# A Nanobody Against a Bacterial DUF2249 Domain

Target sequence, from a bacterial DUF2249 domain-containing protein: MNQQTFRANIDVRSIRPQERHPLIFRTFYELEPGEALLLTNDHDPKPLYYQFQQEQGENFNWQYLEEGPEIWQVQISKLG

Starting nanobody (VHH) sequence: QVQLQESGGGLVQAGGSLRLSCAGSGRTSDIKADAWFRQAPGKEREFVSSIFLRSGRTVYRDSVKGRFTIARDNAANAVYLQMNSLKPEDTAVYYCAAFLRSSSRFYWGQGTQVTVSS

Predicted complex (target, then binder):
């Protein structure tokens, strides 16, 4: 049984850089455990991954769905 | 993949207790977190509790904190939800769920009915 749900799609390629991380974390905060968001970017969002590790610990899971070179997609799941 | 089977549901009077069990089989070594969710008639499925395998840390929705306890028996691949001081608003179908690291998604059991009468 596969019941993955994307509650939000965030394509940061059209979002001002200063607003990207605040929007992503606000969206993650609003998720219920069991939900996920899909992030689309034009490069590897590695700095965001490190920020999630610092702020969320075990509460999230990070899965690359697409690894470039032009399009990067990450599933960010909320676990608790 | 993993298969999950809940048991222990039933009818109980308000103030009573129930213990739900969830037996896991399959790729259980890949589980990152176990969780319980519930769904009452006419409502969306909602998070109840989770437990992280590595740390043993637990999370509870506010409305059950202090009344419900999640626990895991790693050797048996079993997850439990001890529900005390039950209220009519706890009436729902309870689902066991496991998040598998390799597939990055939750897998769900079939659910067990809990009915709390006033």
């Amino acid at each position: 049984m596969n019941q993955q749900t994307f509650r939000a799609n965030i394509d940061v390629r059209s979002i001002r850089p200063q607003e990207r991380h605040p929007l992503i974390f606000r969206t993650f905060y609003e998720l219920e455990p069991g939900e996920a968001l899909l992030l689309t970017n034009d490069h590897d969002p590695k700095p965001l991954y490190y920020q999630f590790q610092q702020e969320q610990g075990e509460n999230f899971n990070w899965q690359y769905l697409e690894e470039g070179p032009e399009i990067w997609q990450v599933q960010i799941s909320k676990l608790g | 993949q993993v298969q999950l089977q809940e048991s222990g549901g039933g009818l109980v009077q308000a103030g009573g207790s129930l213990r739900l069990s969830c037996a896991g089989s399959g790729r259980t070594s890949d589980i990152k977190a176990d969780a319980w969710f519930r769904q009452a008639p006419g409502k969306e499925r909602e998070f109840v509790s989770s437990i992280f395998l590595r740390s043993g840390r637990t999370v509870y929705r506010d409305s059950v904190k202090g009344r419900f306890t999640i626990a895991r028996d790693n050797a048996a691949n079993a997850v439990y939800l001890q529900m005390n001081s039950l209220k009519p608003e706890d009436t729902a179908v309870y689902y066991c769920a496991a998040f598998l690291r390799s597939s990055s998604r939750f897998y769900w059991g079939q659910g067990t009915q809990v009915t709390v009468s006033s």

The site lay across several strands of the target and their adjoining loops, including the C-terminal Leu79 and Gly80. In the starting model, the binder's Lys32, Phe52, Phe99 and Phe106 gathered around target Leu79, while its framework residues Phe37 and Phe47 rested against target Pro33. From CDR2, Ser55 and Arg57 made polar contacts with target Glu58. From CDR3, Ser104 hydrogen bonded to target Asn61, Gln63 and Gln75.

All structures and binding effects described here were computed, and none has been tested by experiment. Residues are numbered sequentially along each chain, without an antibody numbering scheme, and they belong to the binder unless identified as the target's.

## CDR2 and the target's C-terminus

Trial 1 introduced R54S/V59G, and computed binding went down relative to the starting design. Position 54 only grazed target Glu58, whether it held arginine or serine. Val59, however, had packed against target Gly80, and glycine left no side chain to do so. Arg57 also lost its hydrogen bond to target Asn59. These losses suggest that the second change was the more costly, although the two were not tested separately.

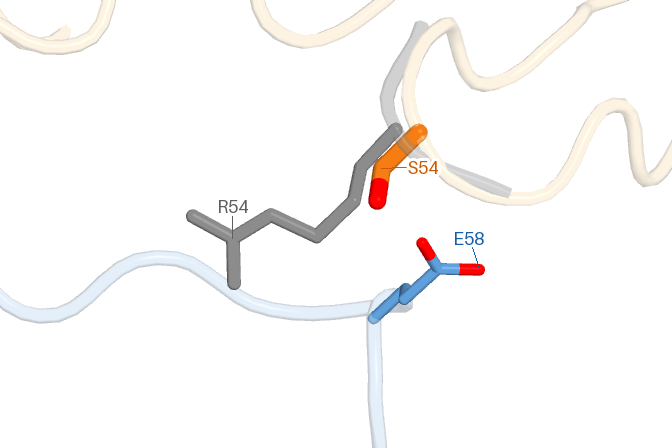
R54S near target Glu58, with the old side chain in gray, the new one in orange and the target in blue. The close-ups each come from a single predicted structure, whose polar contacts are dashed; the text goes by what most predictions agree on, which may be fewer bonds.

Trial 2 made the changes A33V/F106W, which were predicted to boost binding. Ala33 in CDR1 had made no steady contact, whereas the larger valine reached target Leu79. In CDR3, Trp106 covered target Gly34 and Leu79 as phenylalanine had. A glycine leaves room for a flat ring to lie close to the backbone, so the broader indole may have suited this surface. Phe52 also gained contact with target Gly80. The added packing apparently outweighed the loss of hydrogen bonds from Lys32 to target Asn61 and from Ser50 to the backbone of target Leu79. Both changes were carried forward.

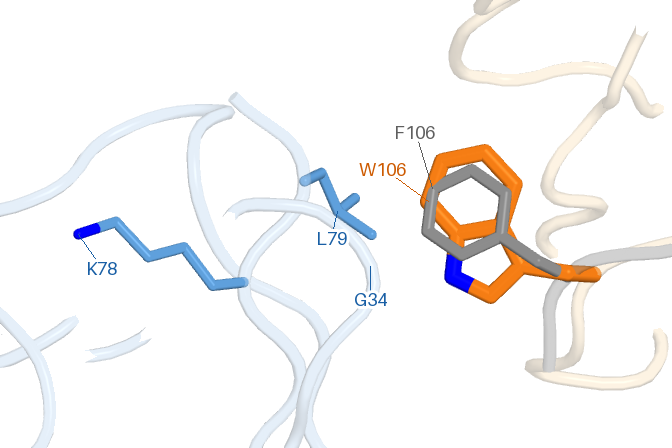
F106W beside target Gly34, Lys78 and Leu79.

## CDR3, the target's N-terminus and the central patch

With S103T/R105L in trial 3, computed binding went up. Arg105 had only brushed target Asn2, but leucine settled against target Asn2 and Gln4. Although these residues are polar, their methylene groups and flat amides offer surfaces for a nonpolar side chain to pack on. Tyr107 now met target Asn2 as well, and Lys32 regained its bond to target Asn61. Thr103 made no steady contact, which points to the leucine as the likelier contributor. This variant became the best design so far.

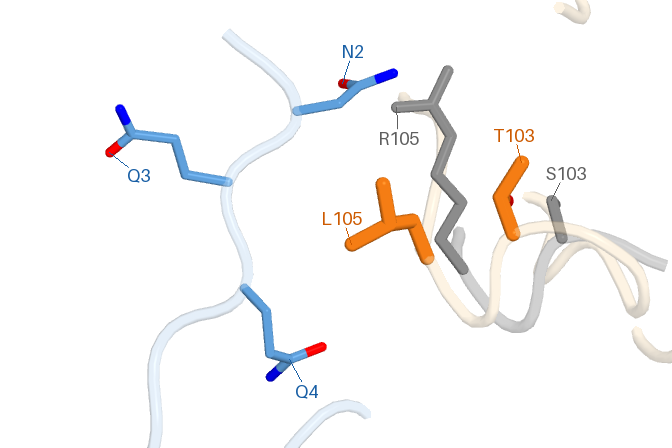
R105L and S103T, shown with target Asn2, Gln3 and Gln4.

The K32Y/W106F variant of trial 4 underperformed the best design so far in silico. Tyrosine still packed on target Leu79, but it did not reproduce the hydrogen bonds from Lys32 to target Asn61 and the backbone of target Phe60. Lysine seems suited to this position because its hydrocarbon stem can lie against a leucine while its amino group reaches polar partners. Returning position 106 to phenylalanine preserved the same neighbors with a smaller ring, which may have added to the cost.

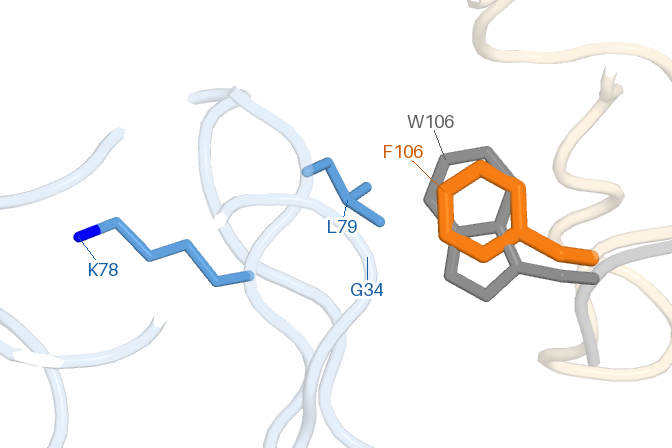
W106F next to target Gly34, Lys78 and Leu79.

Trial 5, F99P/L105V, was predicted to diminish binding sharply. Phe99 had spanned target Asn61, Ser77 and Leu79, and proline made no steady contact in its place. The shorter Val105 likewise fell away from target Asn2 and Gln4. The whole binder shifted, separating Phe37 from target Pro33 and Gly34 and breaking the bond between Lys32 and target Asn61. Proline also restricts the backbone, so altered loop shape may have compounded the lost packing.

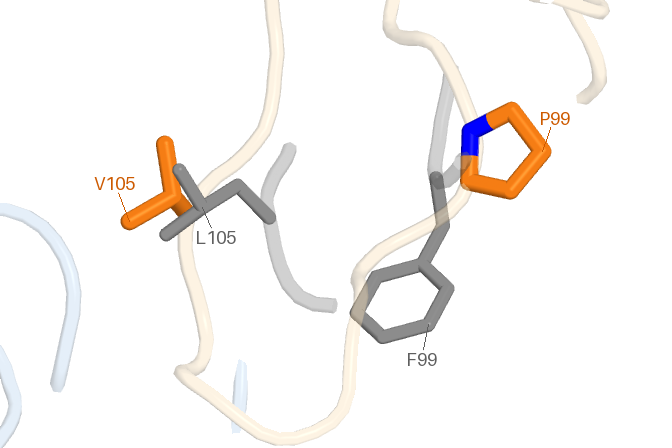
F99P and L105V, with the two binders superimposed and no target residue near enough to draw.

Computed binding went down with S55R/L105F in trial 6. An arginine near target Glu58 might be expected to form a salt bridge, but Arg55 found no steady partner, and the serine's hydrogen bond to that glutamate disappeared. Complementary charge helps little unless the geometry brings the groups together. Phe105 retained contact with target Gln4 but not Asn2, and Phe52 lost its packing on target Asn59.

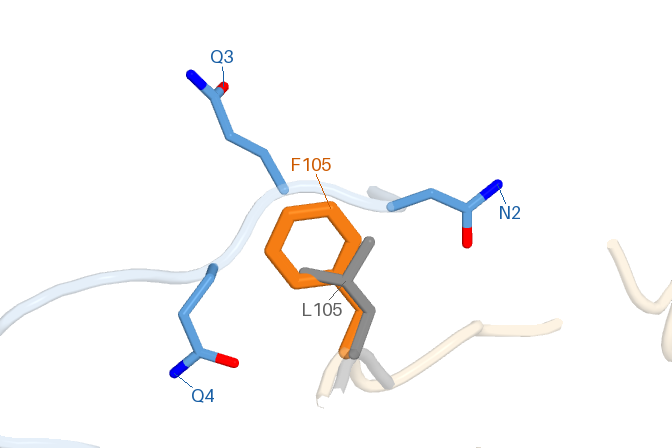
L105F alongside target Asn2, Gln3 and Gln4.

In trial 7, V33E/F52L/L105D brought a large drop in computed binding. The model gave no reliable placement of the binder, so new contacts could not be assigned. Val33 and Leu105 had been nonpolar packing residues, and burying carboxylates in their places would probably carry a high cost in lost hydration. The same variant also removed the ring of Phe52, which had lain across target Glu58, Asn59, Leu79 and Gly80.

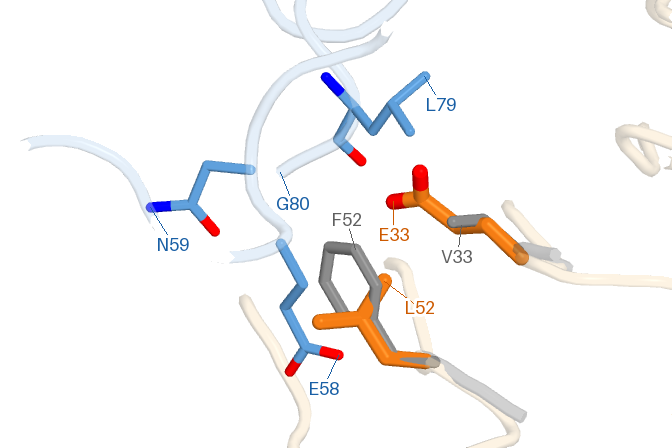
F52L and V33E, overlaid on the earlier design's pose near target Glu58, Asn59, Leu79 and Gly80.

Trial 8 combined F52L/F99V/T103V and underperformed by a wide margin in silico. Again the binding orientation was uncertain. No charge had been added this time, but both phenylalanines had been replaced by smaller aliphatic residues around target Leu79. Nonpolar character alone was apparently insufficient, and size and shape probably mattered too. Thr103 had no steady contact to lose.

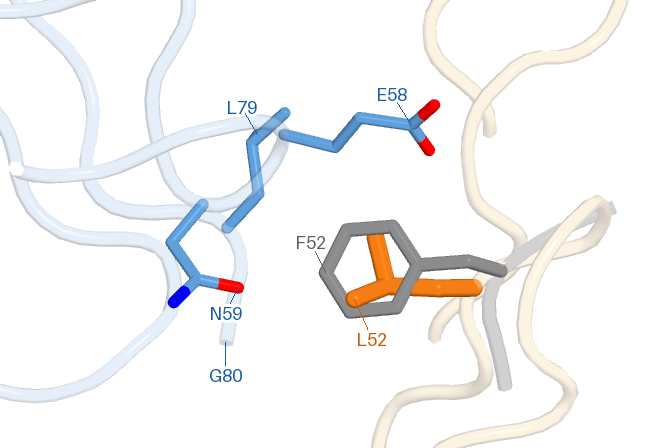
F52L, shown with target Glu58, Asn59, Leu79 and Gly80.

## The polar strands and the edges of the site

V33L/S104N, examined in trial 9, was predicted to diminish binding. Leu33 packed on target Leu79 just as valine had, gaining no new partner. Asn104 kept a hydrogen bond to target Asn61 and still touched Gln63, but it lost the serine's bonds to target Gln63 and Gln75. Contacts also slipped elsewhere, between Lys32 and target Asn61, Phe52 and target Asn59, and Phe99 and target Ser77. One or both larger side chains may have eased the surfaces apart.

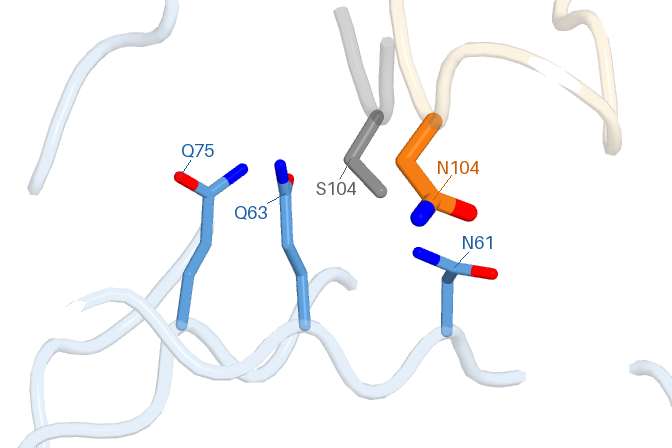
S104N among target Asn61, Gln63 and Gln75.

Trial 10 introduced R57H/L105H/Y107N, and computed binding went down. Arg57 had formed a salt bridge with target Glu58 and a hydrogen bond with target Asn59. Histidine, shorter and mostly uncharged at neutral pH, only skimmed the glutamate. At the other edge, His105 made glancing contacts where leucine had packed, and Asn107 did not hold target Asn2. Lys32 also lost its bond to target Asn61. With both edges affected, the cost could not be assigned to one change.

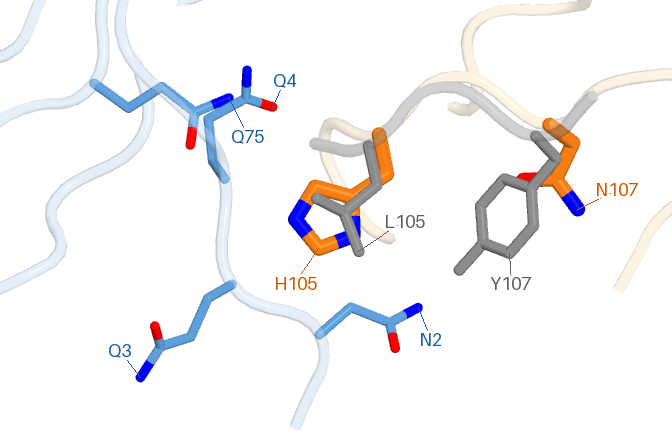
L105H and Y107N near target Asn2, Gln3, Gln4 and Gln75.

## CDR2 and the surroundings of target Leu79

For F52M/Y107I in trial 11, computed binding was essentially unchanged, and the changes were not retained. Met52 kept the packing on target Glu58 and Leu79, though not on Asn59 or Gly80, and Ile107 made no steady contact. Ser50 recovered its hydrogen bond to the backbone of target Leu79, while Lys32 lost its bond to the backbone of target Phe60. An aromatic ring thus appeared dispensable at position 52, perhaps because long, flexible methionine could cover the important part of the same surface. The contact between Tyr107 and target Asn2 also seemed nonessential.

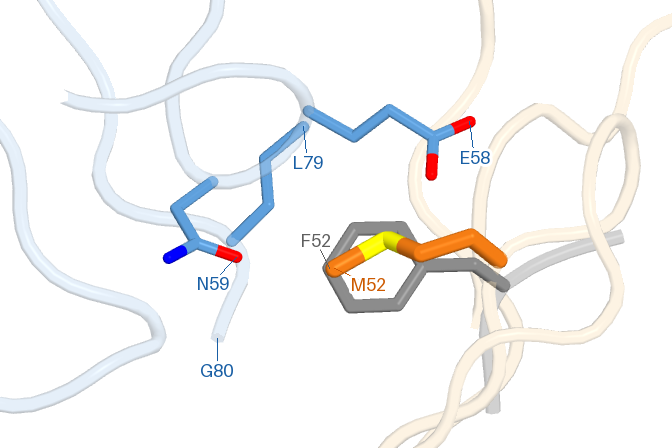
F52M against target Glu58, Asn59, Leu79 and Gly80.

Trial 12 tested S50N/S55W, a pair predicted to diminish binding greatly. Asn50 formed a hydrogen bond to the backbone of target Leu79, which serine had only lightly touched. Bulky Trp55, however, gave up the hydrogen bond to target Glu58, and Leu105 lost contact with target Asn2. Together with trial 6, this suggests a preference for a small hydrogen bond donor at position 55, although the contacts do not fully explain so large a decline.

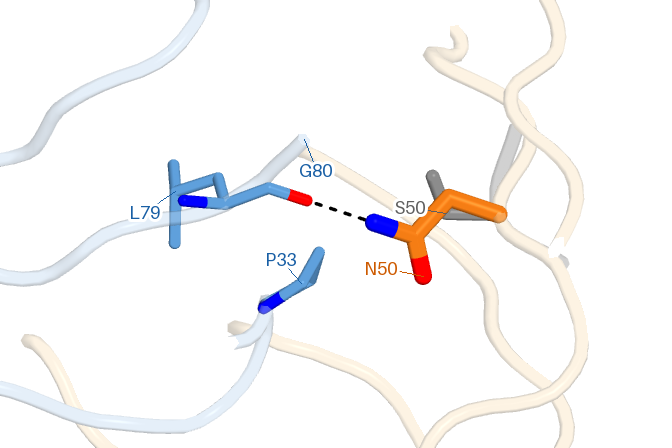
S50N beside target Pro33, Leu79 and Gly80.

Computed binding went down steeply in trial 13, with F99I/S104T/L105F. Ile99 reached target Asn61 and Leu79 but not Ser77. Thr104 hydrogen bonded to target Asn61 and Gln63 but lost the backbone bond to Gln75, and Phe105 left the target's N-terminal residues altogether. The disturbance extended to Lys32, Val33 and Phe37, which lost contacts with target Asn61, Leu79 and Pro33, respectively. Substitutions that each look conservative may together have spoiled the fit of CDR3.

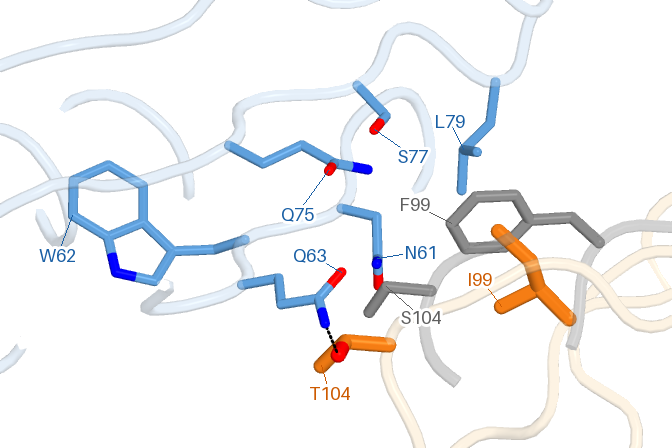
S104T and F99I, shown with target Asn61, Trp62, Gln63, Gln75, Ser77 and Leu79.

The F52R/W106Y variant of trial 14 underperformed markedly in silico. The binder moved to a different pose, in which Tyr106 lay on target Glu19 and Leu23 instead of Gly34 and Leu79. Arg52 ended up near the like charge of target Arg7. Phe37, Arg57 and Leu105 also lost contacts. A charged residue in place of Phe52 may have disfavored the original packing, although a contribution from the tyrosine could not be excluded.

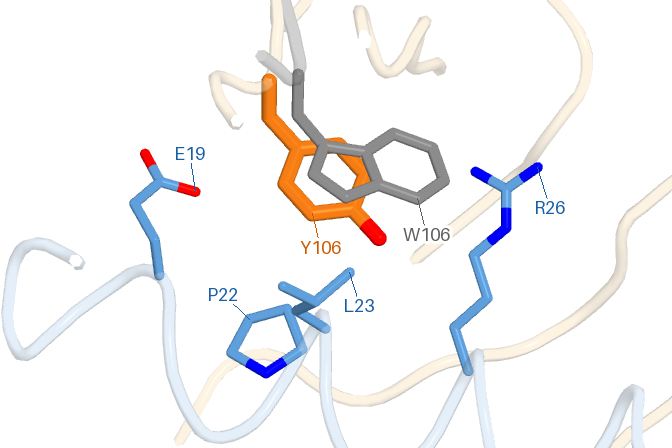
W106Y, with the two binders superimposed, near target Glu19, Pro22, Leu23 and Arg26.

Trial 15 made the changes S50K/F52R/S55D, and computed binding went down substantially. No dependable model of the complex emerged, leaving only chemical inference. In the earlier pose, lysine and arginine would crowd positive charge against the nonpolar side chain of target Leu79. Asp55 would replace a hydrogen bond donor with a negative charge beside target Glu58.

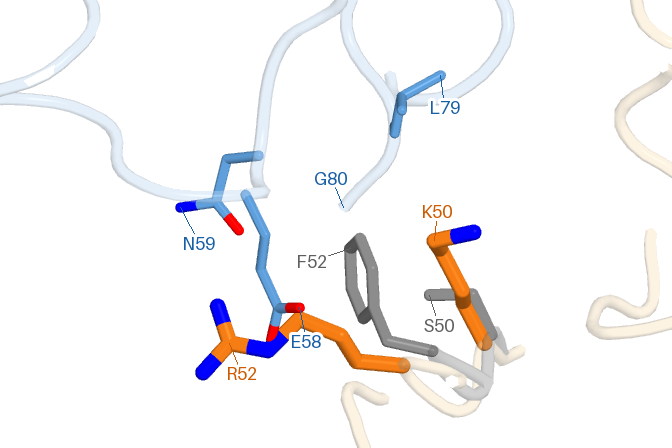
F52R and S50K, overlaid on the earlier design's pose near target Glu58, Asn59, Leu79 and Gly80.

## The CDR3 loop against the target's strands

In trial 16, L100N/R101Q/S104G outperformed the best design so far in silico. Position 100 made no steady contact before or after, and Gln101 only grazed target Asn61 and Gln63. Gly104 gave up the serine's hydrogen bonds to those residues, but its backbone bonded to target Gln4 as well as Gln75. The backbone of Ser102 now bonded to target Gln63. Lys32 exchanged its bond to target Asn61 for packing on target Glu58 and a bond to that residue's backbone. Glycine's small size and flexibility may have let the loop settle closer, though its effect was not isolated. All three changes were carried forward.

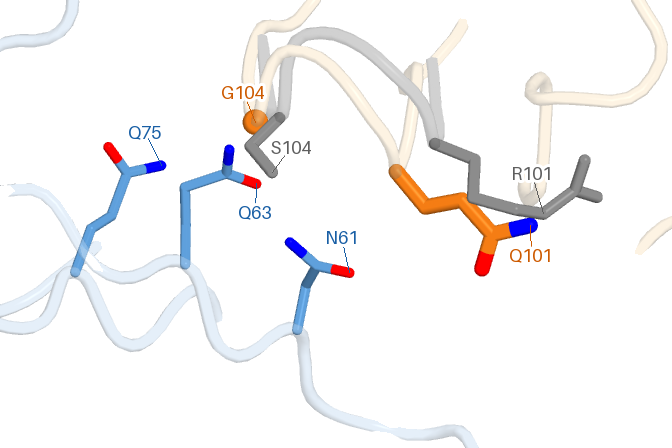
S104G and R101Q beside target Asn61, Gln63 and Gln75.

Q101S/W106I, in trial 17, was predicted to diminish binding severely. Ser101 gained a backbone hydrogen bond to target Asn61, but Ile106 touched only target Gly34 and no longer reached Leu79. The pose shifted, and Lys32 lost its hold on target Glu58 and the backbone of target Phe60. A plausible reading is that the broad ring at position 106 had helped to seat the whole binder.

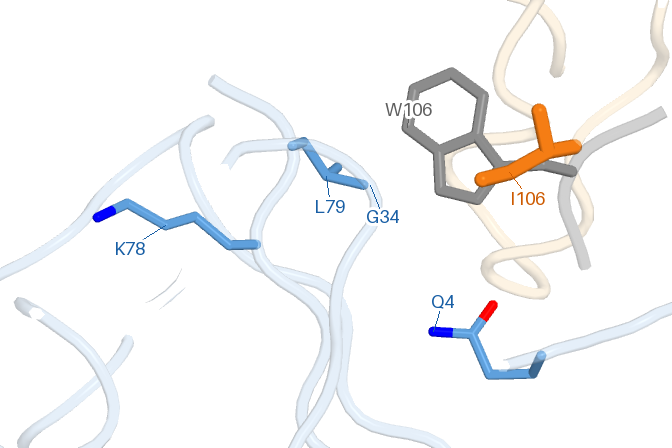
W106I, shown with target Gln4, Gly34, Lys78 and Leu79.

## What the target favors

The best design overall came from trial 16 and carried A33V/L100N/R101Q/S103T/S104G/R105L/F106W. Its interface was modeled with confidence, and it far outperformed the starting design in silico.

Final nanobody sequence: QVQLQESGGGLVQAGGSLRLSCAGSGRTSDIKVDAWFRQAPGKEREFVSSIFLRSGRTVYRDSVKGRFTIARDNAANAVYLQMNSLKPEDTAVYYCAAFNQSTGLWYWGQGTQVTVSS

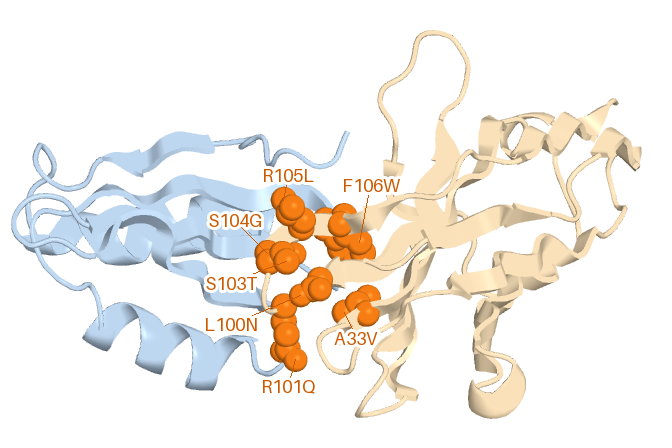
The final complex, with the target in pale blue, the binder in pale orange and side chains that differ from the start as orange spheres.

The predictions favor close nonpolar packing around target Leu79 and Gly34: valine at position 33, phenylalanine at 99, tryptophan at 106, and phenylalanine or possibly methionine at 52. Framework Phe37 and Phe47 extend this surface over target Pro33, and Val59 covers target Gly80. At the target's N-terminal Asn2 and Gln4, leucine is the preferred residue at position 105.

Around this center, the models favor Lys32 reaching the target's backbone, with Ser55 and Arg57 engaging target Glu58. Glycine at 104 suits a CDR3 whose backbone bonds to target Gln4, Gln63 and Gln75. Because most evidence came from combined changes, these preferences remain inferences. They argue against new charges in the packed center, smaller residues at 99 or 106, bulk at 55 or 104, and accepting a new hydrogen bond at the expense of the packing around target Leu79.